# A nanobody against a DUF5615 domain-containing protein

A leucine on a β-strand of the target, a bacterial DUF5615 domain-containing protein, distinguishes the site considered here: the starting nanobody engages both its side chain and its backbone. All structures and binding outcomes below are computed predictions, and none has been measured.

Target sequence: MKFLVDENVRKEVIEFLESSGYEVLLVPPGAEDEEIAQIAKETKSIILTHDQHFANILAYPPQEFSGIIRIKIHPPKAEDITAALHNLLNKLSYEEINKRLIVLEKDGFRIR

Starting nanobody: QVQLQESGGGLVQAGGSLRLSCAASERTFSSPANGWFRQGPGKEREFAAAINAGWGLEYYADSVKGRFTISRDNDKNTVYLQMNSLKPDDTAVYYCAAARYMTLNRARSSSAWAYWGQGTQVTVSS

In silico complex, binder last:
């Protein structure tokens, strides 16, 4: 399972994913949403982002992607995000994430 | 297509210093990290240094640690390699490297990088 992250995802979250055996792809700081989307399609990676633009299903239809996880945790503490990701990844397989929009919250997640 | 261009190579005496520069052909090109690799006579290309664009974390091969410093000037979109206390074993063609995306924990591998410069020769005489 591969994740694609932008500069707004904290390094502690990246370290958690890597220590859990997942590949994490970085994009340049300030990369445009269209470029991130293209890289995600090319690499078949799950977009992990705080950016609500990727939750717009008209702009980014989930069926065109390998999964979109939008982080909706406020304040965005790394330990809360890591705990929520750990729970999501224990409950969902790649097949259940693929082509889906998932909203990650402090106390769980919603599949859209 | 992005092209990288190294400059600053040359001949220097042992103990001397050189500063290499790497510029991208497109001013808007950006990479999640930048790297320097080198290839000595009869050797395979090996990792020298890398810098992460987001956090500014620096990575060095053991052979250059403490002598080389990688840095980045975001305004000029230029990456530098300051090489101090140079040794004859540092003689190599130095290549800068970049990518549109990359796995940070693979930065030491040449396969992690997509764009390469043509190289600049550094020769350290005894």

Numbering is sequential along each chain and follows no antibody scheme. The leucine is target Leu26, against which binder Pro32 (CDR1) and Leu104 (CDR3) rest. Each step edits the reference, meaning the best binder so far.

## 1. N52D, W55Y and T103V

Put simply, N52D, W55Y and T103V are predicted to make the binder stick more tightly. In CDR2, Tyr55 keeps the tryptophan's packing against target Lys11 and Ile14 and adds a hydrogen bond to the target backbone at Val9, while Asp52, like the asparagine, only grazes target Leu26. In CDR3, Val103 gives up the threonine's hydrogen bond to target Glu23 but lies against both that residue and Leu25. Binder Leu104 gains contact with target Glu18 and a backbone hydrogen bond to target Val24.

The tyrosine hydroxyl and the more hydrophobic valine may both help, although their effects cannot be separated. This variant becomes the reference.

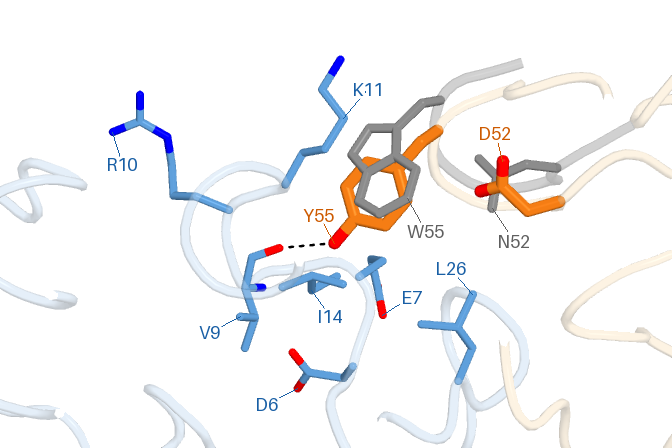
W55Y and N52D near target Val9, Lys11, Ile14 and Leu26, with old side chains gray, new ones orange and target residues blue. The close-ups each come from a single predicted structure, whose polar contacts are dashed; the description keeps to bonds found in a majority of the models.

## 2. F29S

For F29S, the predicted outcome is a loss of affinity. Neither side chain at this CDR1 position touches the target steadily. Binder Pro32 loses target Leu26 while Asp52 and Tyr55 gain contacts, so the interface offers no clear explanation. The phenylalanine, which may support the loop's shape, stays.

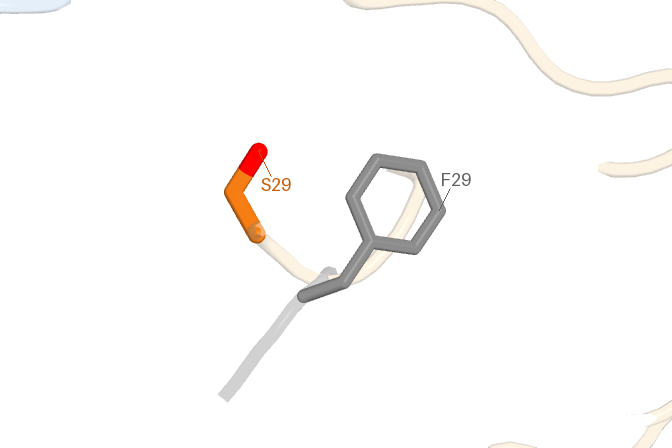
F29S, with no target residue near enough to draw.

## 3. S31F

When introduced into CDR1, S31F severely impairs predicted binding. Ser31 only brushes target Pro28 and Pro29, yet the variant cannot be placed reliably on the target. A bulky ring may be hard to accommodate here, and the edit is dropped.

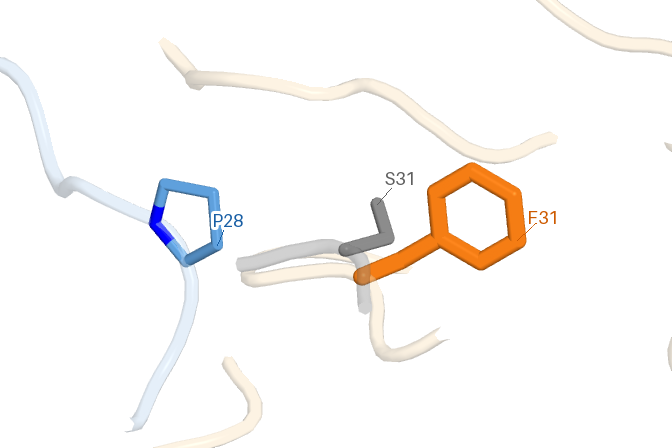
S31F beside target Pro28.

## 4. L104T and N105I

The call for L104T and N105I is that modelled binding is sharply down. In the reference, Leu104 lies against target Glu18, Val24 and Leu26, whereas Asn105 is peripheral. The variant has no dependable pose. Threonine is plausibly too small and polar for this patch, though N105I may share responsibility. Neither edit is kept.

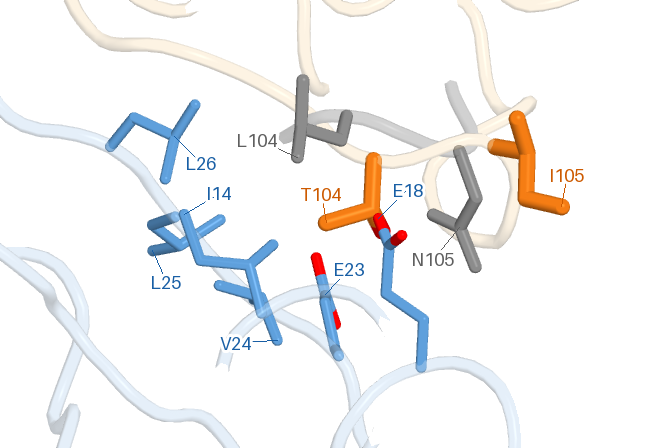
L104T and N105I near target Glu18, Glu23, Val24 and Leu26.

## 5. Y55R, L57Q and Y101S

Together, Y55R, L57Q and Y101S are expected to make the binder hold far less tightly. Binder Tyr55 and Leu57 both meet target Lys11, and Tyr101 in CDR3 covers target Leu25, Ile39 and Thr43. No convincing complex emerges, perhaps because aromatic packing is removed and a positive charge is brought near the lysine. The reference stands.

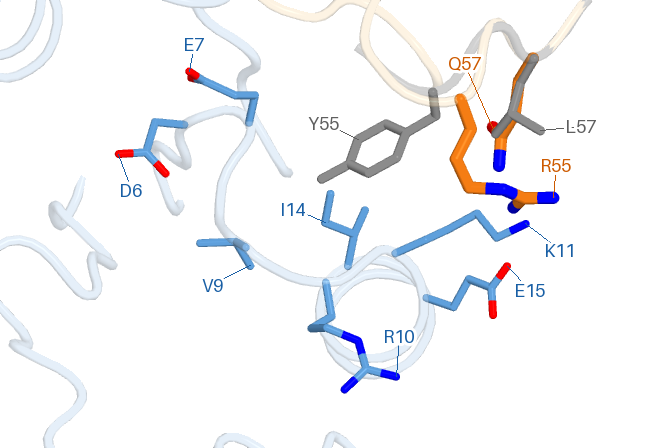
Y55R and L57Q, laid onto the reference pose, near target Val9, Lys11 and Ile14.

## 6. L57M

The predicted outcome of L57M is a gain of affinity. Both side chains at this CDR2 position rest against target Lys11, so the contacts do not explain the difference. The flexible methionine may fit the lysine's aliphatic stem better. The edit is carried forward.

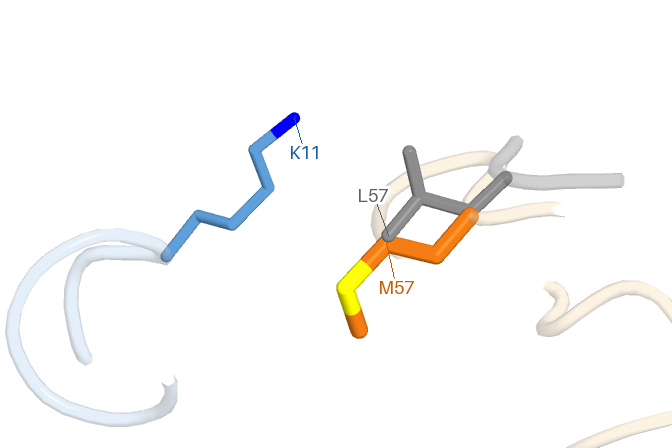
L57M beside target Lys11.

## 7. G54R, R100L and Y101F

Introduced together, G54R, R100L and Y101F greatly weaken computed binding. With the pose unresolved, the cause is uncertain. Leucine cannot reproduce the salt bridge from Arg100 to target Glu42, phenylalanine lacks the hydroxyl of Tyr101, and arginine adds bulk where Gly54 skims target Pro29. All are discarded.

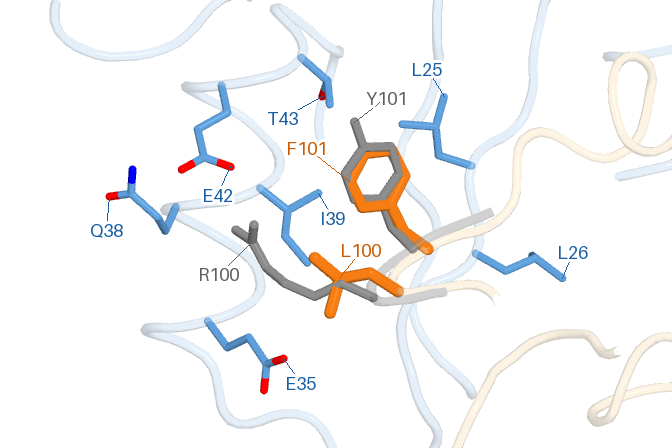
Y101F and R100L near target Leu25, Ile39, Glu42 and Thr43.

## 8. D52H, Y55K and R106S

For D52H, Y55K and R106S, predicted binding is down by a wide margin. In the reference, Asp52 now lies against target Leu26, Tyr55 bonds to the backbone of target Val9, and Arg106 scarcely reaches target Glu23. The variant finds no reliable placement and is set aside. One possible cause is the exchange of a ring for a like charge beside target Lys11.

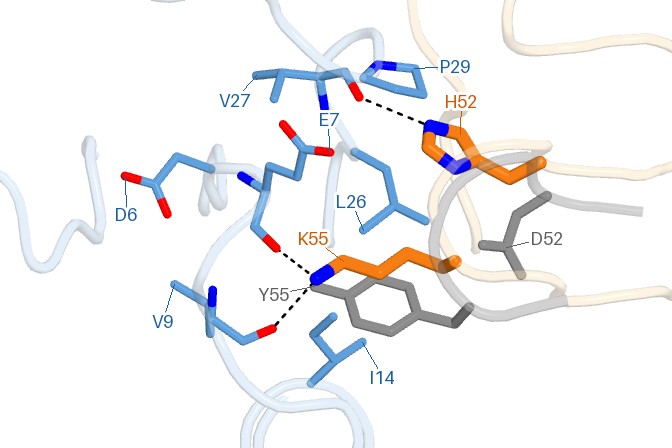
Y55K and D52H near target Val9, Ile14 and Leu26.

## 9. P32A, G54S and Y55M

In short, P32A, G54S and Y55M make the modelled binder stick much less tightly. Ala32 retains target Val27 and Pro28 but loses Leu26, and Ser54 makes only glancing contacts. Met55 still meets target Lys11 but forfeits Ile14 and the hydrogen bond to Val9, which suggests that a flexible hydrophobic chain replaces tyrosine poorly. The reference is unchanged.

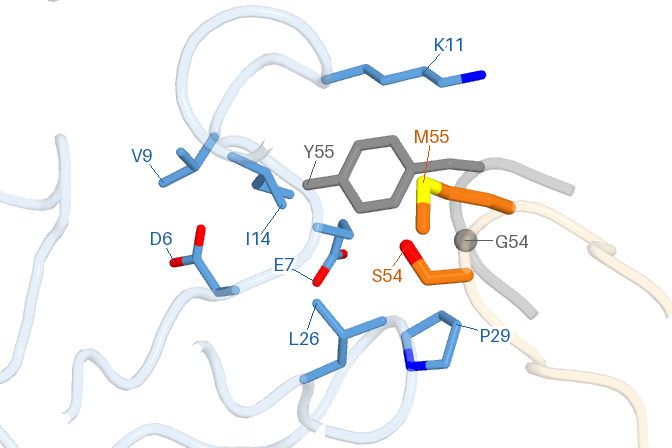
Y55M and G54S near target Val9, Lys11, Ile14 and Pro29.

## 10. Y101I and L104W

With Y101I and L104W, the predicted outcome is a large loss of affinity. Ile101 keeps target Ile39 but not Leu25 or Thr43. Trp104 preserves the backbone bond and its contact with target Leu26, yet no longer packs against Glu18 or Val24. Binder Arg100 also loses its salt bridge. New contacts from binder Met57 and Asn105 apparently cannot compensate, and both edits are dropped.

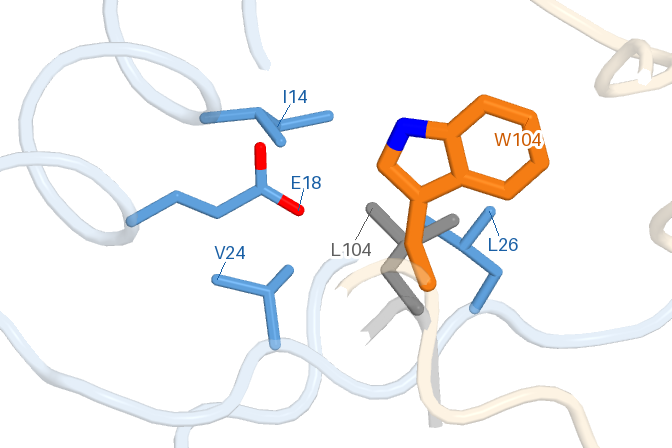
L104W near target Ile14, Glu18, Val24 and Leu26.

## 11. Y55F, R100Y and Y101S

When made in the reference, Y55F, R100Y and Y101S strongly impair predicted binding. No trustworthy pose results. The edits remove the hydroxyl directed at target Val9, the charge paired with target Glu42 and the ring over target Leu25 and Ile39, any of which could matter. None is retained.

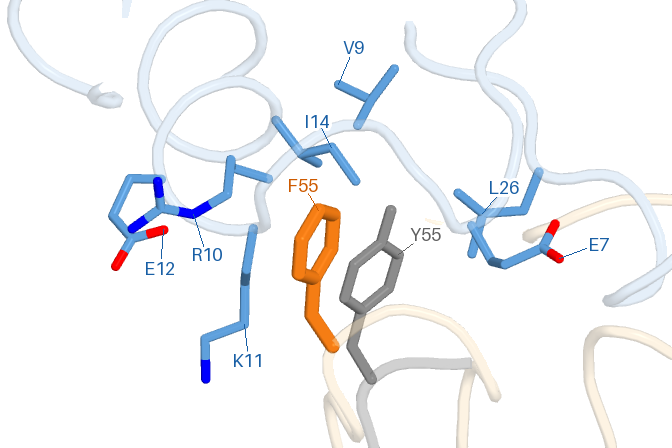
Y55F, laid onto the reference pose, near target Val9, Lys11 and Ile14.

## 12. M102L and R106K

The call for M102L and R106K, both in CDR3, is that computed binding is up. Leu102 keeps the methionine's backbone hydrogen bond to target Leu26. Lys106 forms a salt bridge with target Glu23, which the arginine only grazed, and binder Arg100 gains contact with target Ile39. The new charge pair is a plausible cause, though it is not isolated. Both edits enter the reference.

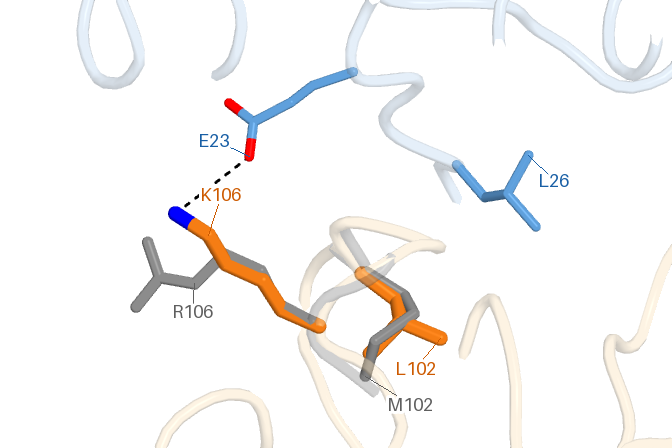
M102L and R106K beside target Glu23 and Leu26.

## 13. S30N, P32S and G54H

Put simply, S30N, P32S and G54H are predicted to loosen the binder's hold greatly. At formerly marginal positions, Asn30 and His54 gain packing and hydrogen bonds to the target backbone, at Pro29 and Val27 respectively. However, Ser32 loses target Pro28, and binder Arg100 loses target Ile39 and Glu42. The added contacts may come at the expense of the seating of CDR3. The reference stands.

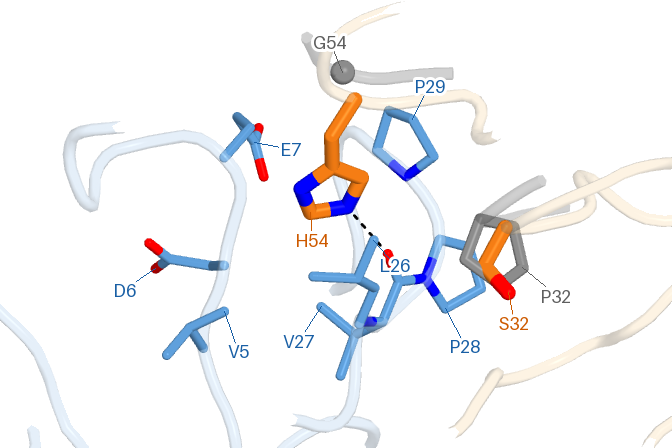
P32S and G54H near target Asp6, Glu7 and Leu26 to Pro29.

## 14. S31F, L102F and V103I

For S31F, L102F and V103I, the prediction is a loss of affinity. Phe102 keeps the backbone bond and adds packing against target Leu26, Ile103 preserves the valine's contacts, and Phe31 only skims target Pro29. Binder Tyr55 gains target Leu26, while binder Arg100 leaves target Ile39. These shifts explain little. Step 3 makes S31F a suspect, although the loss here is smaller. The edits are discarded.

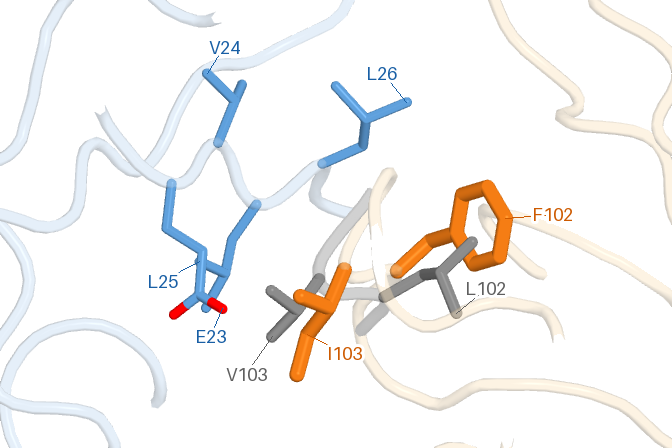
V103I and L102F along target Glu23 to Leu26.

## 15. G54E and Y101M

Introducing G54E and Y101M severely impairs modelled binding. The variant lacks a settled pose and is not kept. Methionine may cover target Leu25, Ile39 and Thr43 less well than the flat tyrosine ring, and glutamate may crowd the space near target Pro29.

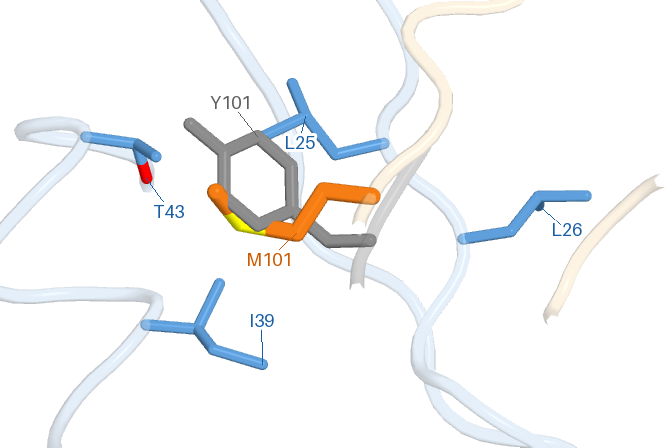
Y101M near target Leu25, Ile39 and Thr43.

## 16. S31F

For S31F alone in the present reference, predicted binding is far down. The serine's light touch on target Pro28 and Pro29 gives way to no stable contact. So small a change hardly explains the result, and an effect on CDR1 conformation is possible. Ser31 stays.

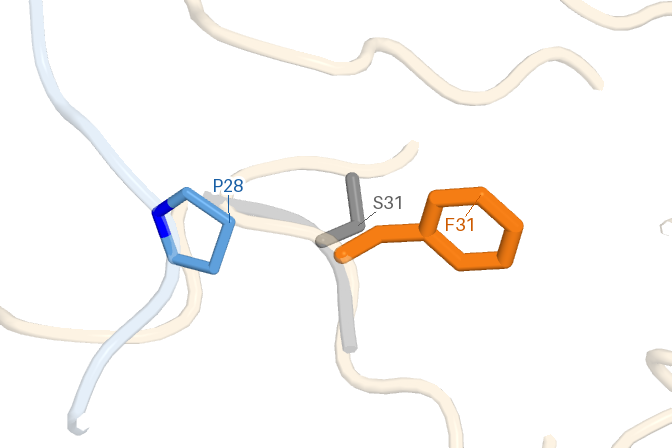
S31F near target Pro28.

## 17. S30E, Y101R and K106Y

Together, S30E, Y101R and K106Y are expected to make the binder stick far less tightly. Ser30 is peripheral, but arginine at 101 brings charge to the patch around target Leu25 and Ile39, and tyrosine at 106 cannot form the salt bridge to target Glu23. Without a reliable pose these remain conjectures, and the reference is retained.

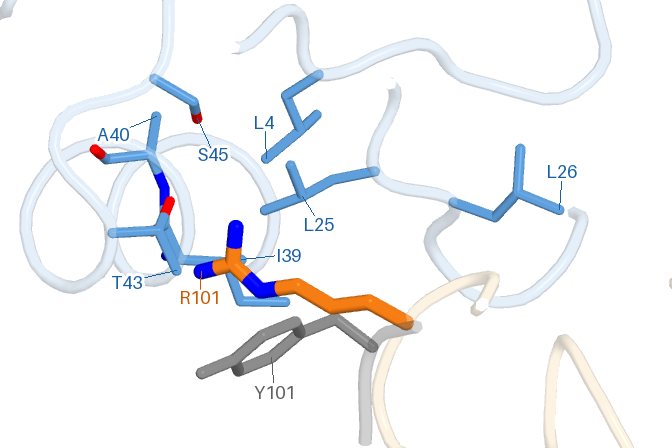
Y101R, laid onto the reference pose, near target Leu25, Ile39 and Thr43.

## 18. P32A and L104I

The predicted outcome of P32A and L104I is essentially no change in affinity. Ile104 reproduces the leucine's packing against target Glu18, Val24 and Leu26, along with its backbone bond. Ala32 loses target Leu26 and binder Arg100 loses target Ile39, apparently at little cost, which suggests that P32A is not the main liability in step 9. The edits are not carried forward.

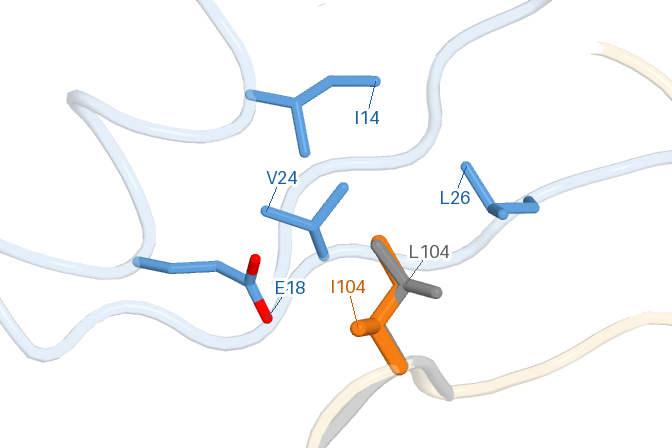
L104I near target Ile14, Glu18, Val24 and Leu26.

## The final design and the preferences of the site

The best design is that of step 12, which carries N52D, W55Y, L57M, M102L, T103V and R106K. It is predicted to bind far better than the starting nanobody, through a confidently modelled interface.

Final nanobody: QVQLQESGGGLVQAGGSLRLSCAASERTFSSPANGWFRQGPGKEREFAAAIDAGYGMEYYADSVKGRFTISRDNDKNTVYLQMNSLKPDDTAVYYCAAARYLVLNKARSSSAWAYWGQGTQVTVSS

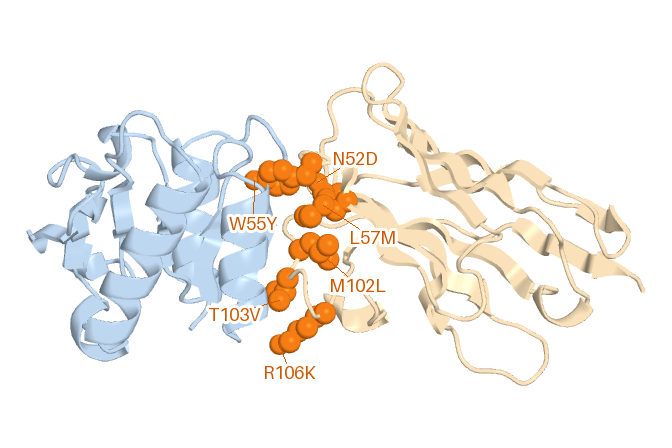
The final complex, with the target pale blue, the binder pale orange and side chains that differ from the start as orange spheres.

The predictions favor a CDR3 whose backbone pairs with the target strand, position 102 with Leu26 and position 104 with Val24. Aliphatic side chains suit this stretch of the binder: leucine at 102, valine at 103, and leucine or isoleucine at 104. Beside them, Tyr101 covers target Leu25, Ile39 and Thr43. Positive charges flank the segment, with Arg100 meeting target Glu35 and Glu42, and Lys106 meeting target Glu23.

In CDR2, the favored residues are methionine at 57, against target Lys11, and tyrosine at 55, which packs against target Lys11 and Ile14 while bonding to the backbone of Asp6 and Val9. Binder Pro32, Asp52 and Ala53 complete the interface along target Leu26 to Pro29.

The predictions disfavor serine at binder position 29 and phenylalanine at 31. They also count against enlarging binder Gly54, replacing Tyr55, Arg100 or Tyr101, and placing threonine or tryptophan at 104, although these cautions rest on combined edits. Overall, they favor moderately sized hydrophobic side chains along the target strand, tyrosines on the neighboring helices, and positive charges opposite the glutamates at the rim.